# Side-chain variants of a nanobody against a DUF960 protein

The starting design was a 116-residue nanobody (VHH), modelled against a largely helical face of a DUF960 domain-containing protein from Bacillota. All structures and binding outcomes here were computed, and none was tested by experiment.

Target sequence: MFNGKRYITRGIKENIRVDMQIYMWKLIDKLKRKENFQLDYLQVFKLEPKKIDGLTFQKIIHKQEVEPYSDTKIVSVSDIVSKKIFVISSTDEEGQEYSTMMLSNEY

Starting nanobody: QLQLVESGGGLVQAGGSMRLSCAASGSISSYTMGWHRQAPGKQRELVAAISDEGELYDDSVKGRFTISRDNTKNTVYLQMNSLKVEDTAVYYCARYDDERLYGIYWGQGTQVTVSS

Backbone model:
């Protein structure tokens, strides 16, 4: 799972900075390399603002539902986004794997 | 200090092909590398990216452009086929920071002009 070519939807292109997109792909890649770990075909990212002592940070929650997993990062960035994102591993009619990053409302 | 030097740009007829190269002054093998472009009056946009785990493409270039790399030469390539006038832009090589969320190292850019 999560092999082959990777795609982003128009919603991702228009709403999510490229470096955030690359970071989320890297978080999935870290799970792919994790030993004795089962990947779900659906990866969920929740991007939320987080206030700490009057300052606002970017909270990034990466999770799976079938094989339980949740990891949270809090980072200092200039642009804060609030979006729910799906990354879905799929297979085309010819049996070739591909993956798509999309906003949850594009699913 | 990492340096990224693009080459291979120029003038090409619509429907033609062109290959861009990006030579890095250091190792690229563990990094995500990419190509971005900026047309006059527009924002810089991702064209393609490549890592150990796969290739990422903007929808507008799907099936026409191919990103590749040679880790032994620390070089990234962009093969551009079936070029359109709207592909006219300055093309920038990028290396994304491996350990920090935000951080992009940019090359100087190379001009690609597609004439009808």
């Amino acid at each position: 799972m999560f092999n082959g070519k990777r795609y982003i939807t128009r919603g991702i292109k228009e709403n999510i900075r490229v470096d955030m997109q690359i970071y989320m792909w890297k978080l999935i890649d870290k799970l792919k390399r994790k030993e004795n770990f089962q990947l779900d075909y659906l990866q969920v990212f929740k991007l939320e603002p987080k206030k700490i002592d009057g300052l606002t940070f970017q909270k990034i929650i990466h999770k799976q539902e079938v094989e339980p997993y949740s990891d949270t990062k809090i980072v200092s960035v200039s642009d804060i986004v609030s979006k729910k994102i799906f990354v879905i591993s799929s297979t085309d009619e010819e049996g070739q794997e591909y993956s798509t990053m999309m906003l949850s409302n594009e699913y | 200090q990492l340096q990224l030097v693009e080459s291979g740009g120029g003038l090409v007829q619509a429907g033609g092909s062109m290959r861009l190269s990006c030579a890095a002054s250091g190792s690229i093998s563990s990094y995500t590398m990419g190509w971005h472009r900026q047309a006059p009056g527009k924002q810089r946009e991702l064209v393609a990216a490549i890592s150990d785990e796969g290739e990422l493409y903007d929808d507008s270039v799907k099936g026409r452009f191919t990103i590749s790399r040679d880790n032994t030469k620390n070089t990234v390539y962009l093969q551009m086929n079936s070029l359109k006038v709207e592909d006219t832009a300055v093309y920038y090589c990028a290396r994304y920071d491996d350990e920090r969320l935000y951080g992009i190292y940019w090359g100087q850019g190379t001009q690609v002009t597609v004439s009808s």

Numbering runs sequentially along each chain and follows no antibody scheme. The nanobody's T32, H36, L46 and Y96 covered a hydrophobic patch formed by target V18 and I22. In CDR2, E55 paired with the backbone of target R6, L56 lay against R6, Y7 and W25, and E53 and D58 formed salt bridges. In CDR3, L101 met target M20, Y23, V75 and V77, with Y102 alongside.

## Round 1: Y102E

The model indicated that Y102E strengthened the interface, and the variant became the running best. The tyrosine had rested against target R17, D19 and V77. Glutamate stayed against V77 while adding a salt bridge to R17 and hydrogen bonds to S78 and D19, suggesting that this polar edge suited a charged hydrogen-bond acceptor.

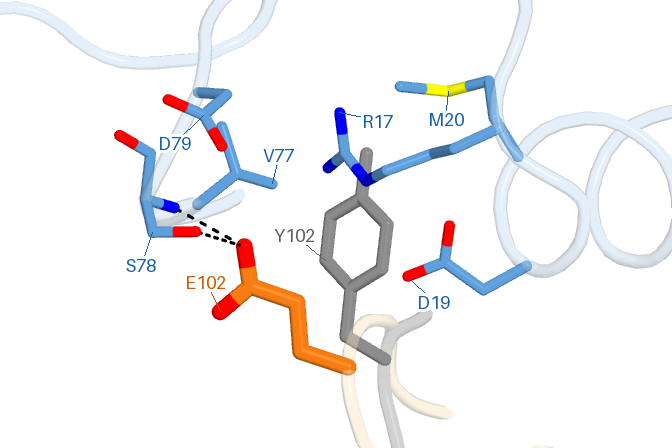
Y102E, with the old side chain in gray, the new one in orange, and target residues including R17, D19, V77 and S78 in blue. Dashes in these pictures mark polar contacts in a single prediction; the text goes by what most predictions agree on, which may be fewer bonds.

## Round 2: D58W

D58W was predicted to weaken binding and was not kept. In CDR2, aspartate had formed a salt bridge with target K13. Tryptophan spread across I8, T9, R10 and K13, but the broader contact apparently did not repay the lost charge pair.

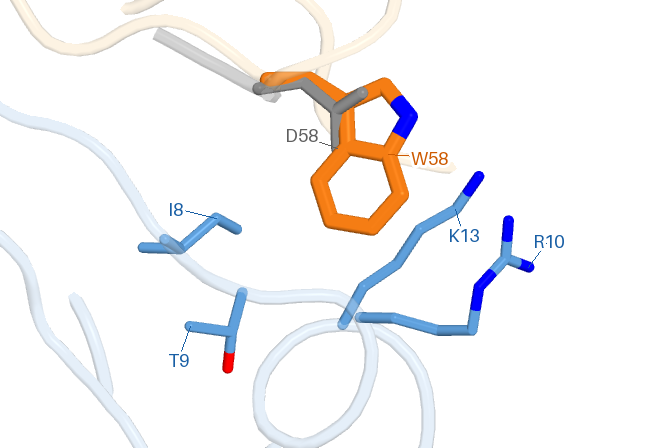
D58W beside target I8, T9, R10 and K13.

## Round 3: Y57Q and Y96V

For Y57Q with Y96V, the computed verdict was strongly destabilizing, and both were dropped. In the running best, Y57 of CDR2 touched target K5 and Y7 and shared backbone hydrogen bonds with R6 and I8, while Y96 of CDR3 covered V18 and I22. The variant could not be placed reliably, and neither replacement could be blamed alone.

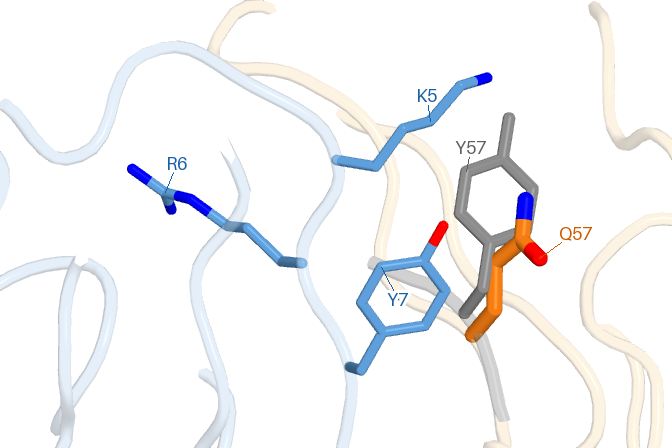
Y57Q with target K5, R6 and Y7.

## Round 4: Y96R

In the model, Y96R left the interface about as strong, so tyrosine stayed. Arginine exchanged contact with target V18 for D19 and still reached I22, perhaps because its long aliphatic stem partly stood in for the ring.

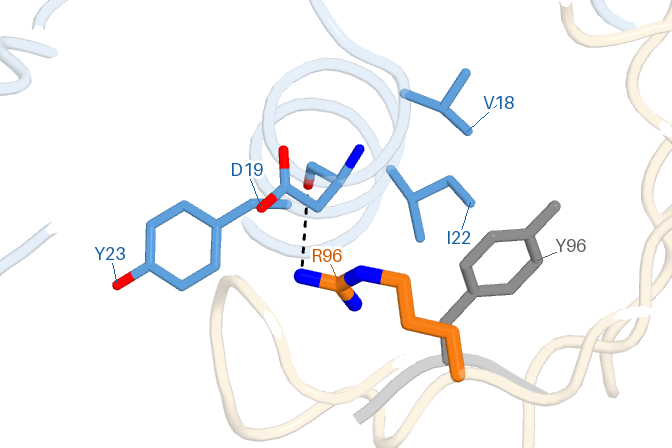
Y96R near target V18, D19, I22 and Y23.

## Round 5: E53N

E53N lowered predicted binding and was set aside. Glutamate had formed salt bridges with target K32 and R33, despite lying near the acidic D29. Asparagine removed that repulsion and hydrogen-bonded to R6 and K32, but lost the bridges, an exchange that seemed unfavorable for this particular side chain.

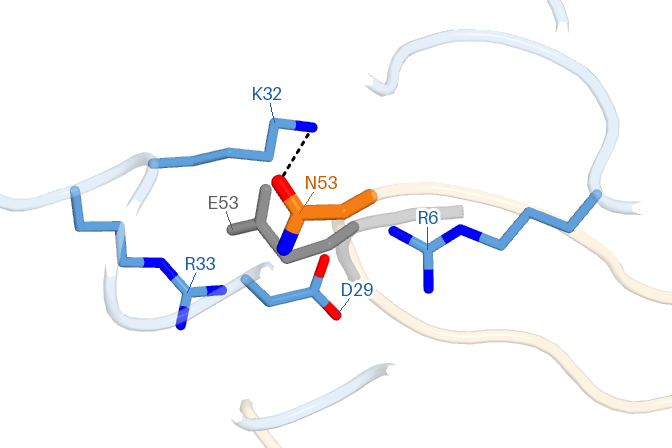
E53N among target R6, D29, K32 and R33.

## Round 6: A49L

The A49L variant was computed to be neutral for binding and was not retained. Alanine in CDR2 had only grazed target I22, whereas leucine reached both V18 and I22. That gain may have been offset nearby, where nanobody E55 lost its backbone bond to target R6 and nanobody L56 left Y7.

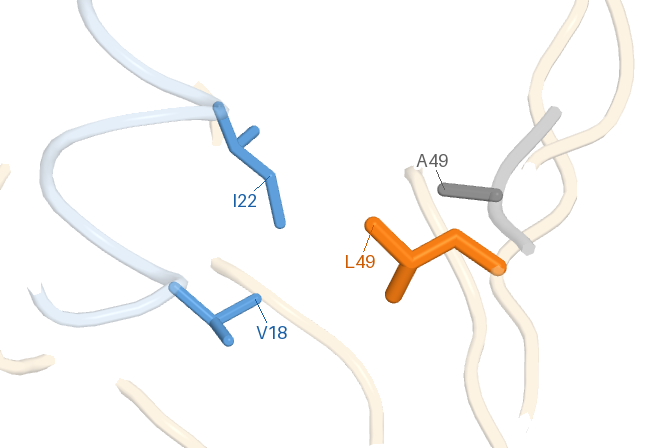
A49L facing target V18 and I22.

## Round 7: L56E

According to the model, L56E greatly weakened the interface, and leucine remained. It had nestled against target R6, Y7 and W25, whereas the variant had no dependable pose. A charge was probably costly against this partly aromatic surface.

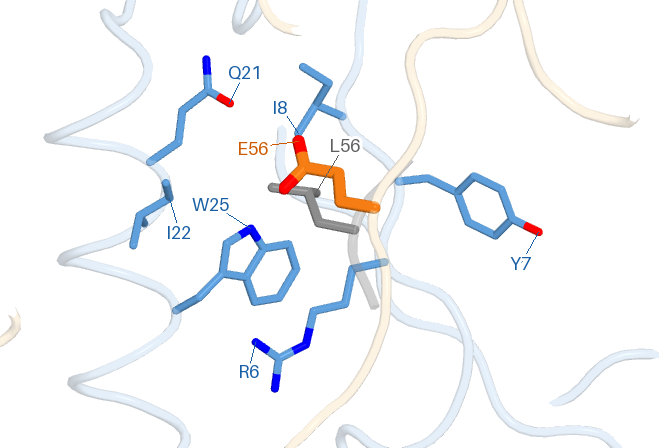
L56E with nearby target residues including R6, Y7 and W25.

## Round 8: D98E

D98E had essentially no effect on predicted binding and was not adopted. The CDR3 aspartate had formed a salt bridge with target K26, which the longer glutamate only skimmed, suggesting that the bridge contributed little.

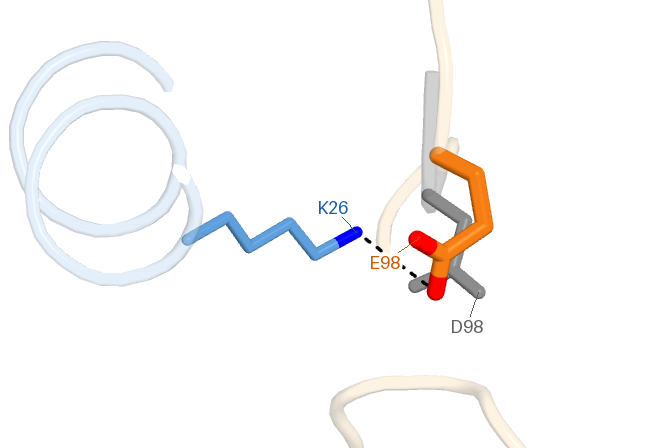
D98E next to target K26.

## Round 9: E53D and Y57F

For E53D with Y57F, the prediction was stabilizing, and both entered the running best. The shorter acid kept the bridges to target K32 and R33 and remained near D29. Phenylalanine retained the backbone bond to R6 but lost the tyrosine's contacts with K5, Y7 and I8. These contacts did not explain the gain, and this round could not separate the replacements.

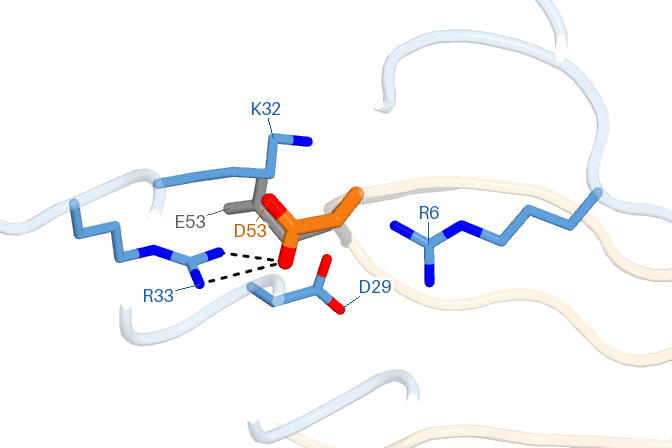
E53D with target R6, D29, K32 and R33.

## Round 10: E55P

The modelled interface was much weaker with E55P, which was discarded. The backbone hydrogen bond to target R6 persisted and proline added contact with K5, so the contacts gave no explanation. Proline's restricted backbone may have strained CDR2.

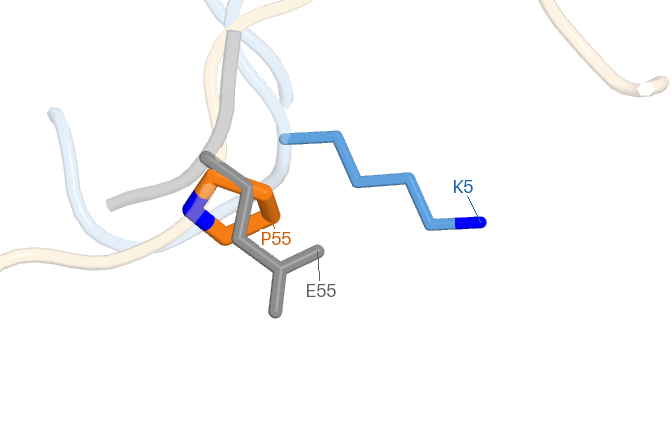
E55P beside target K5.

## Round 11: L101I

L101I improved predicted binding and was carried forward. Both side chains sat against target D19, M20, Y23, V75 and V77. Isoleucine branches closer to the backbone and may have fitted this mostly hydrophobic site better, although the unchanged partners left the cause uncertain.

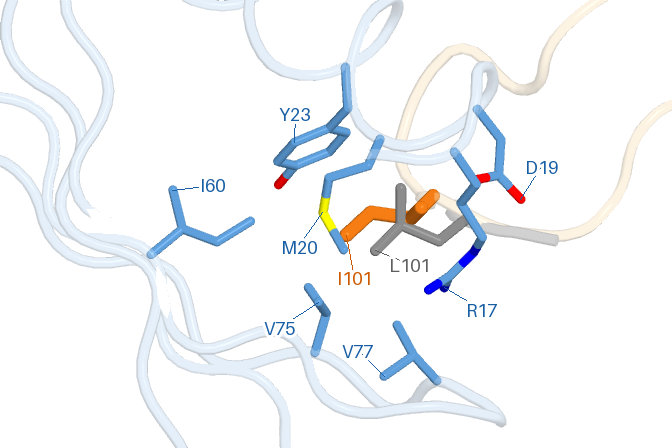
L101I among target residues including M20, Y23, V75 and V77.

## Round 12: G54R

The computed verdict on G54R was strongly destabilizing, so glycine stayed. This CDR2 residue had scarcely reached target G4 and R6. Arginine hydrogen-bonded to the backbone of N3 but brought positive charge near R6 and K32, and nanobody D53 lost its bridge to K32. Repulsion and the loss of glycine's flexibility were both plausible causes.

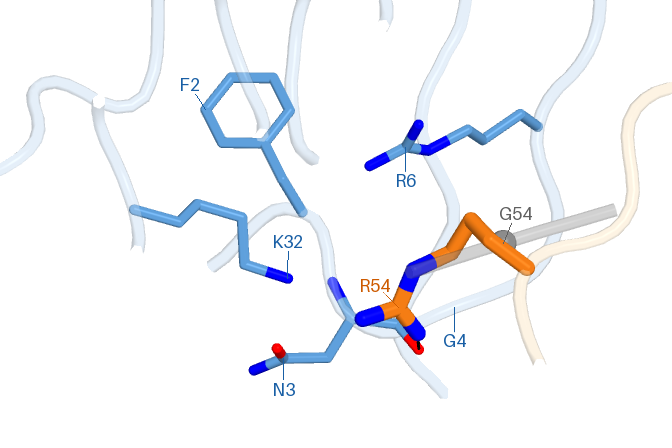
G54R near target F2, N3, G4, R6 and K32.

## Round 13: F57Y

The model found the interface intact after F57Y, and the running best kept phenylalanine. Either residue now made only marginal contact with target R6. The hydroxyl thus seemed unimportant, pointing to E53D as the likelier source of the gain in round 9.

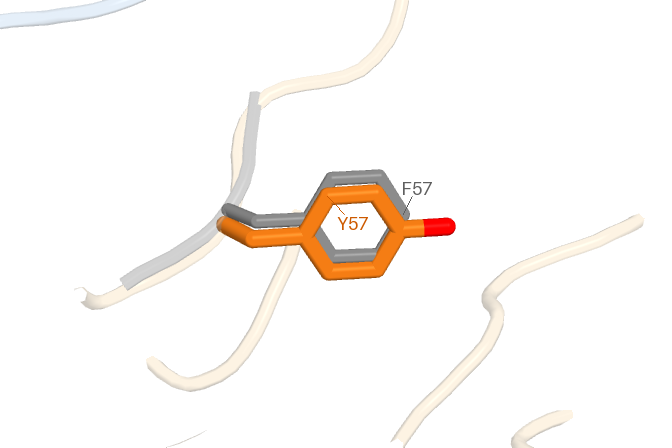
F57Y, with no target residue close enough to be drawn.

## Round 14: D53T and L56D

D53T with L56D sharply reduced predicted binding, and neither was kept. D53 had bridged to target K32 and R33, and L56 had leaned on R6. No reliable pose emerged for the variant. The result echoed L56E, making an acid at position 56 the suspect, though D53T was not tested alone.

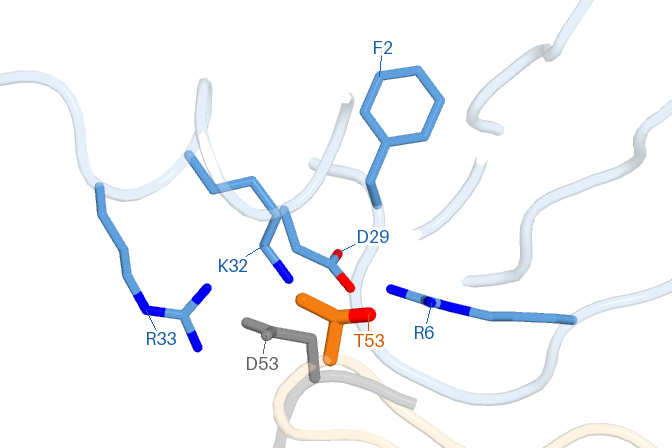
D53T, with the variant laid onto the earlier design's pose, near target R6, D29, K32 and R33.

## Round 15: S51R

The S51R variant was computed to be highly destabilizing for binding and was rejected. The small CDR2 serine had just brushed target R6 and D29, and the variant could not be positioned with confidence. There may have been too little room for arginine.

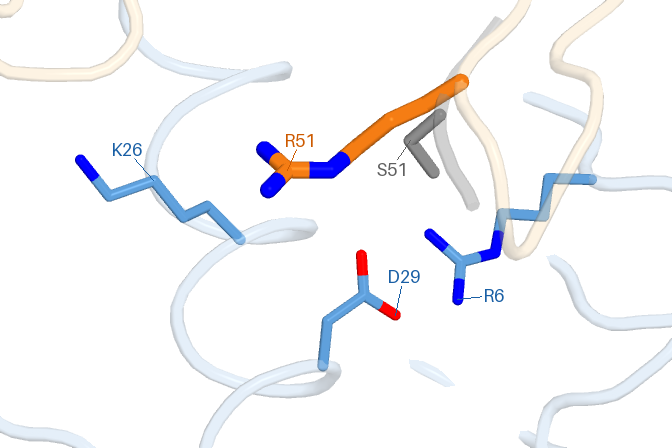
S51R with target R6, K26 and D29.

## Round 16: D53G

Modelling showed D53G leaving the interface about as strong, so aspartate remained. Glycine gave up the salt bridges to target K32 and R33 but hydrogen-bonded through its backbone to R6 and K32. The bridges therefore appeared replaceable, perhaps because glycine could adjust in a way that asparagine could not.

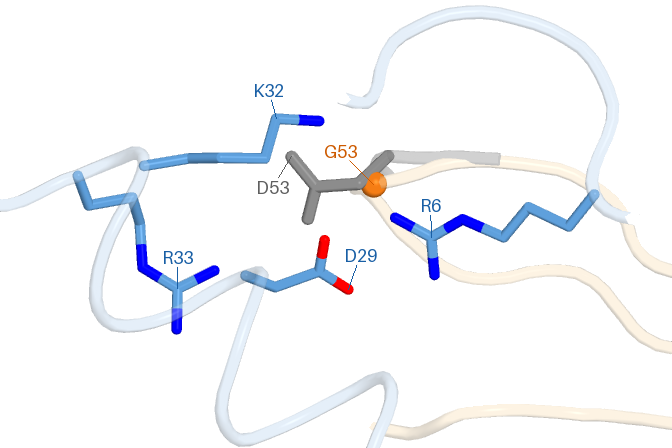
D53G beside target R6, D29, K32 and R33.

## Round 17: R100Q

R100Q made no appreciable difference to predicted binding and was not taken up. Arginine in CDR3 had lightly touched target Y23, and glutamine only grazed Y23 and K26, consistent with a peripheral position.

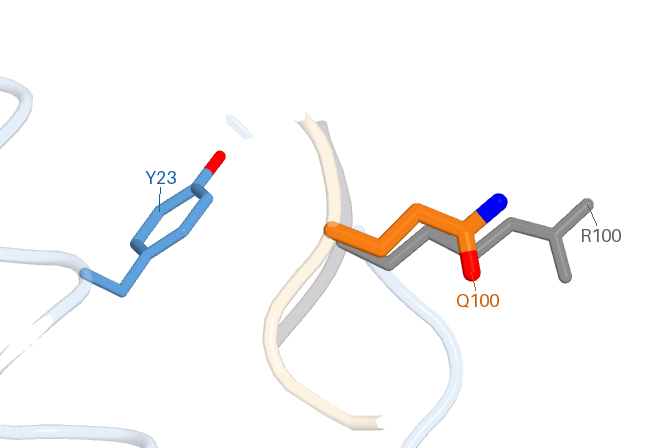
R100Q near target Y23.

## Round 18: E102R

For E102R, the computed verdict was destabilizing, and glutamate stayed. Its salt bridge to target R17 and hydrogen bonds to S78 disappeared, and arginine found no lasting partner. Together with round 1, this suggested a preference for negative charge beside R17.

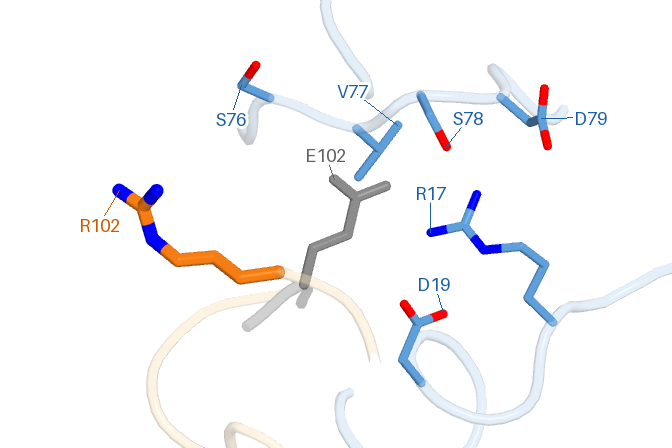
E102R with target residues including R17, D19, V77 and S78.

## The overall best and the target's preferences

The best design carried E53D, Y57F, L101I and Y102E. Its interface was confidently predicted and ranked far above that of the start.

Final nanobody: QLQLVESGGGLVQAGGSMRLSCAASGSISSYTMGWHRQAPGKQRELVAAISDDGELFDDSVKGRFTISRDNTKNTVYLQMNSLKVEDTAVYYCARYDDERIEGIYWGQGTQVTVSS

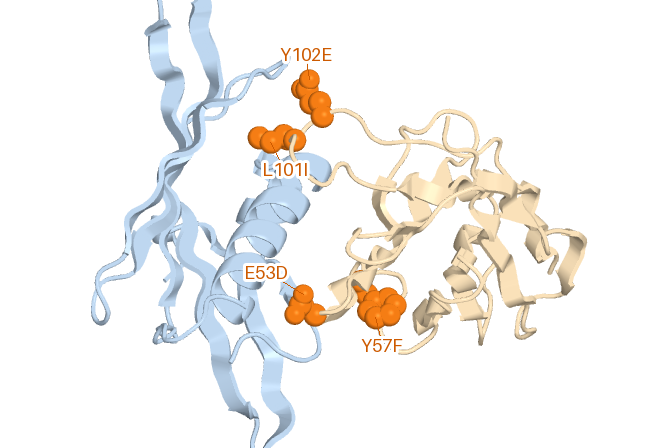
The final complex, with the target in pale blue, the nanobody in pale orange, and side chains differing from the start as orange spheres.

The predictions favored hydrophobic contacts flanked by well-placed acids. Nanobody position 101 preferred isoleucine to leucine against target M20, Y23, V75 and V77, while nanobody T32, L46 and Y96 covered target V18 and I22. CDR2 was best served by L56 against target R6, next to the backbone pairing of E55. The favored acids were E102 facing target R17 and S78, D58 facing K13, and D53 facing K32 and R33, although glycine did about as well at 53. Position 57 accepted tyrosine or phenylalanine, and positions 49, 96, 98 and 100 tolerated the single replacements tried.

The predictions argued against an acid at nanobody position 56, proline at 55, arginine at 51, 54 or 102, tryptophan at 58, asparagine at 53, and Y57Q combined with Y96V. Every large predicted loss involved CDR2 positions 51 to 57, making that the stretch to alter most cautiously.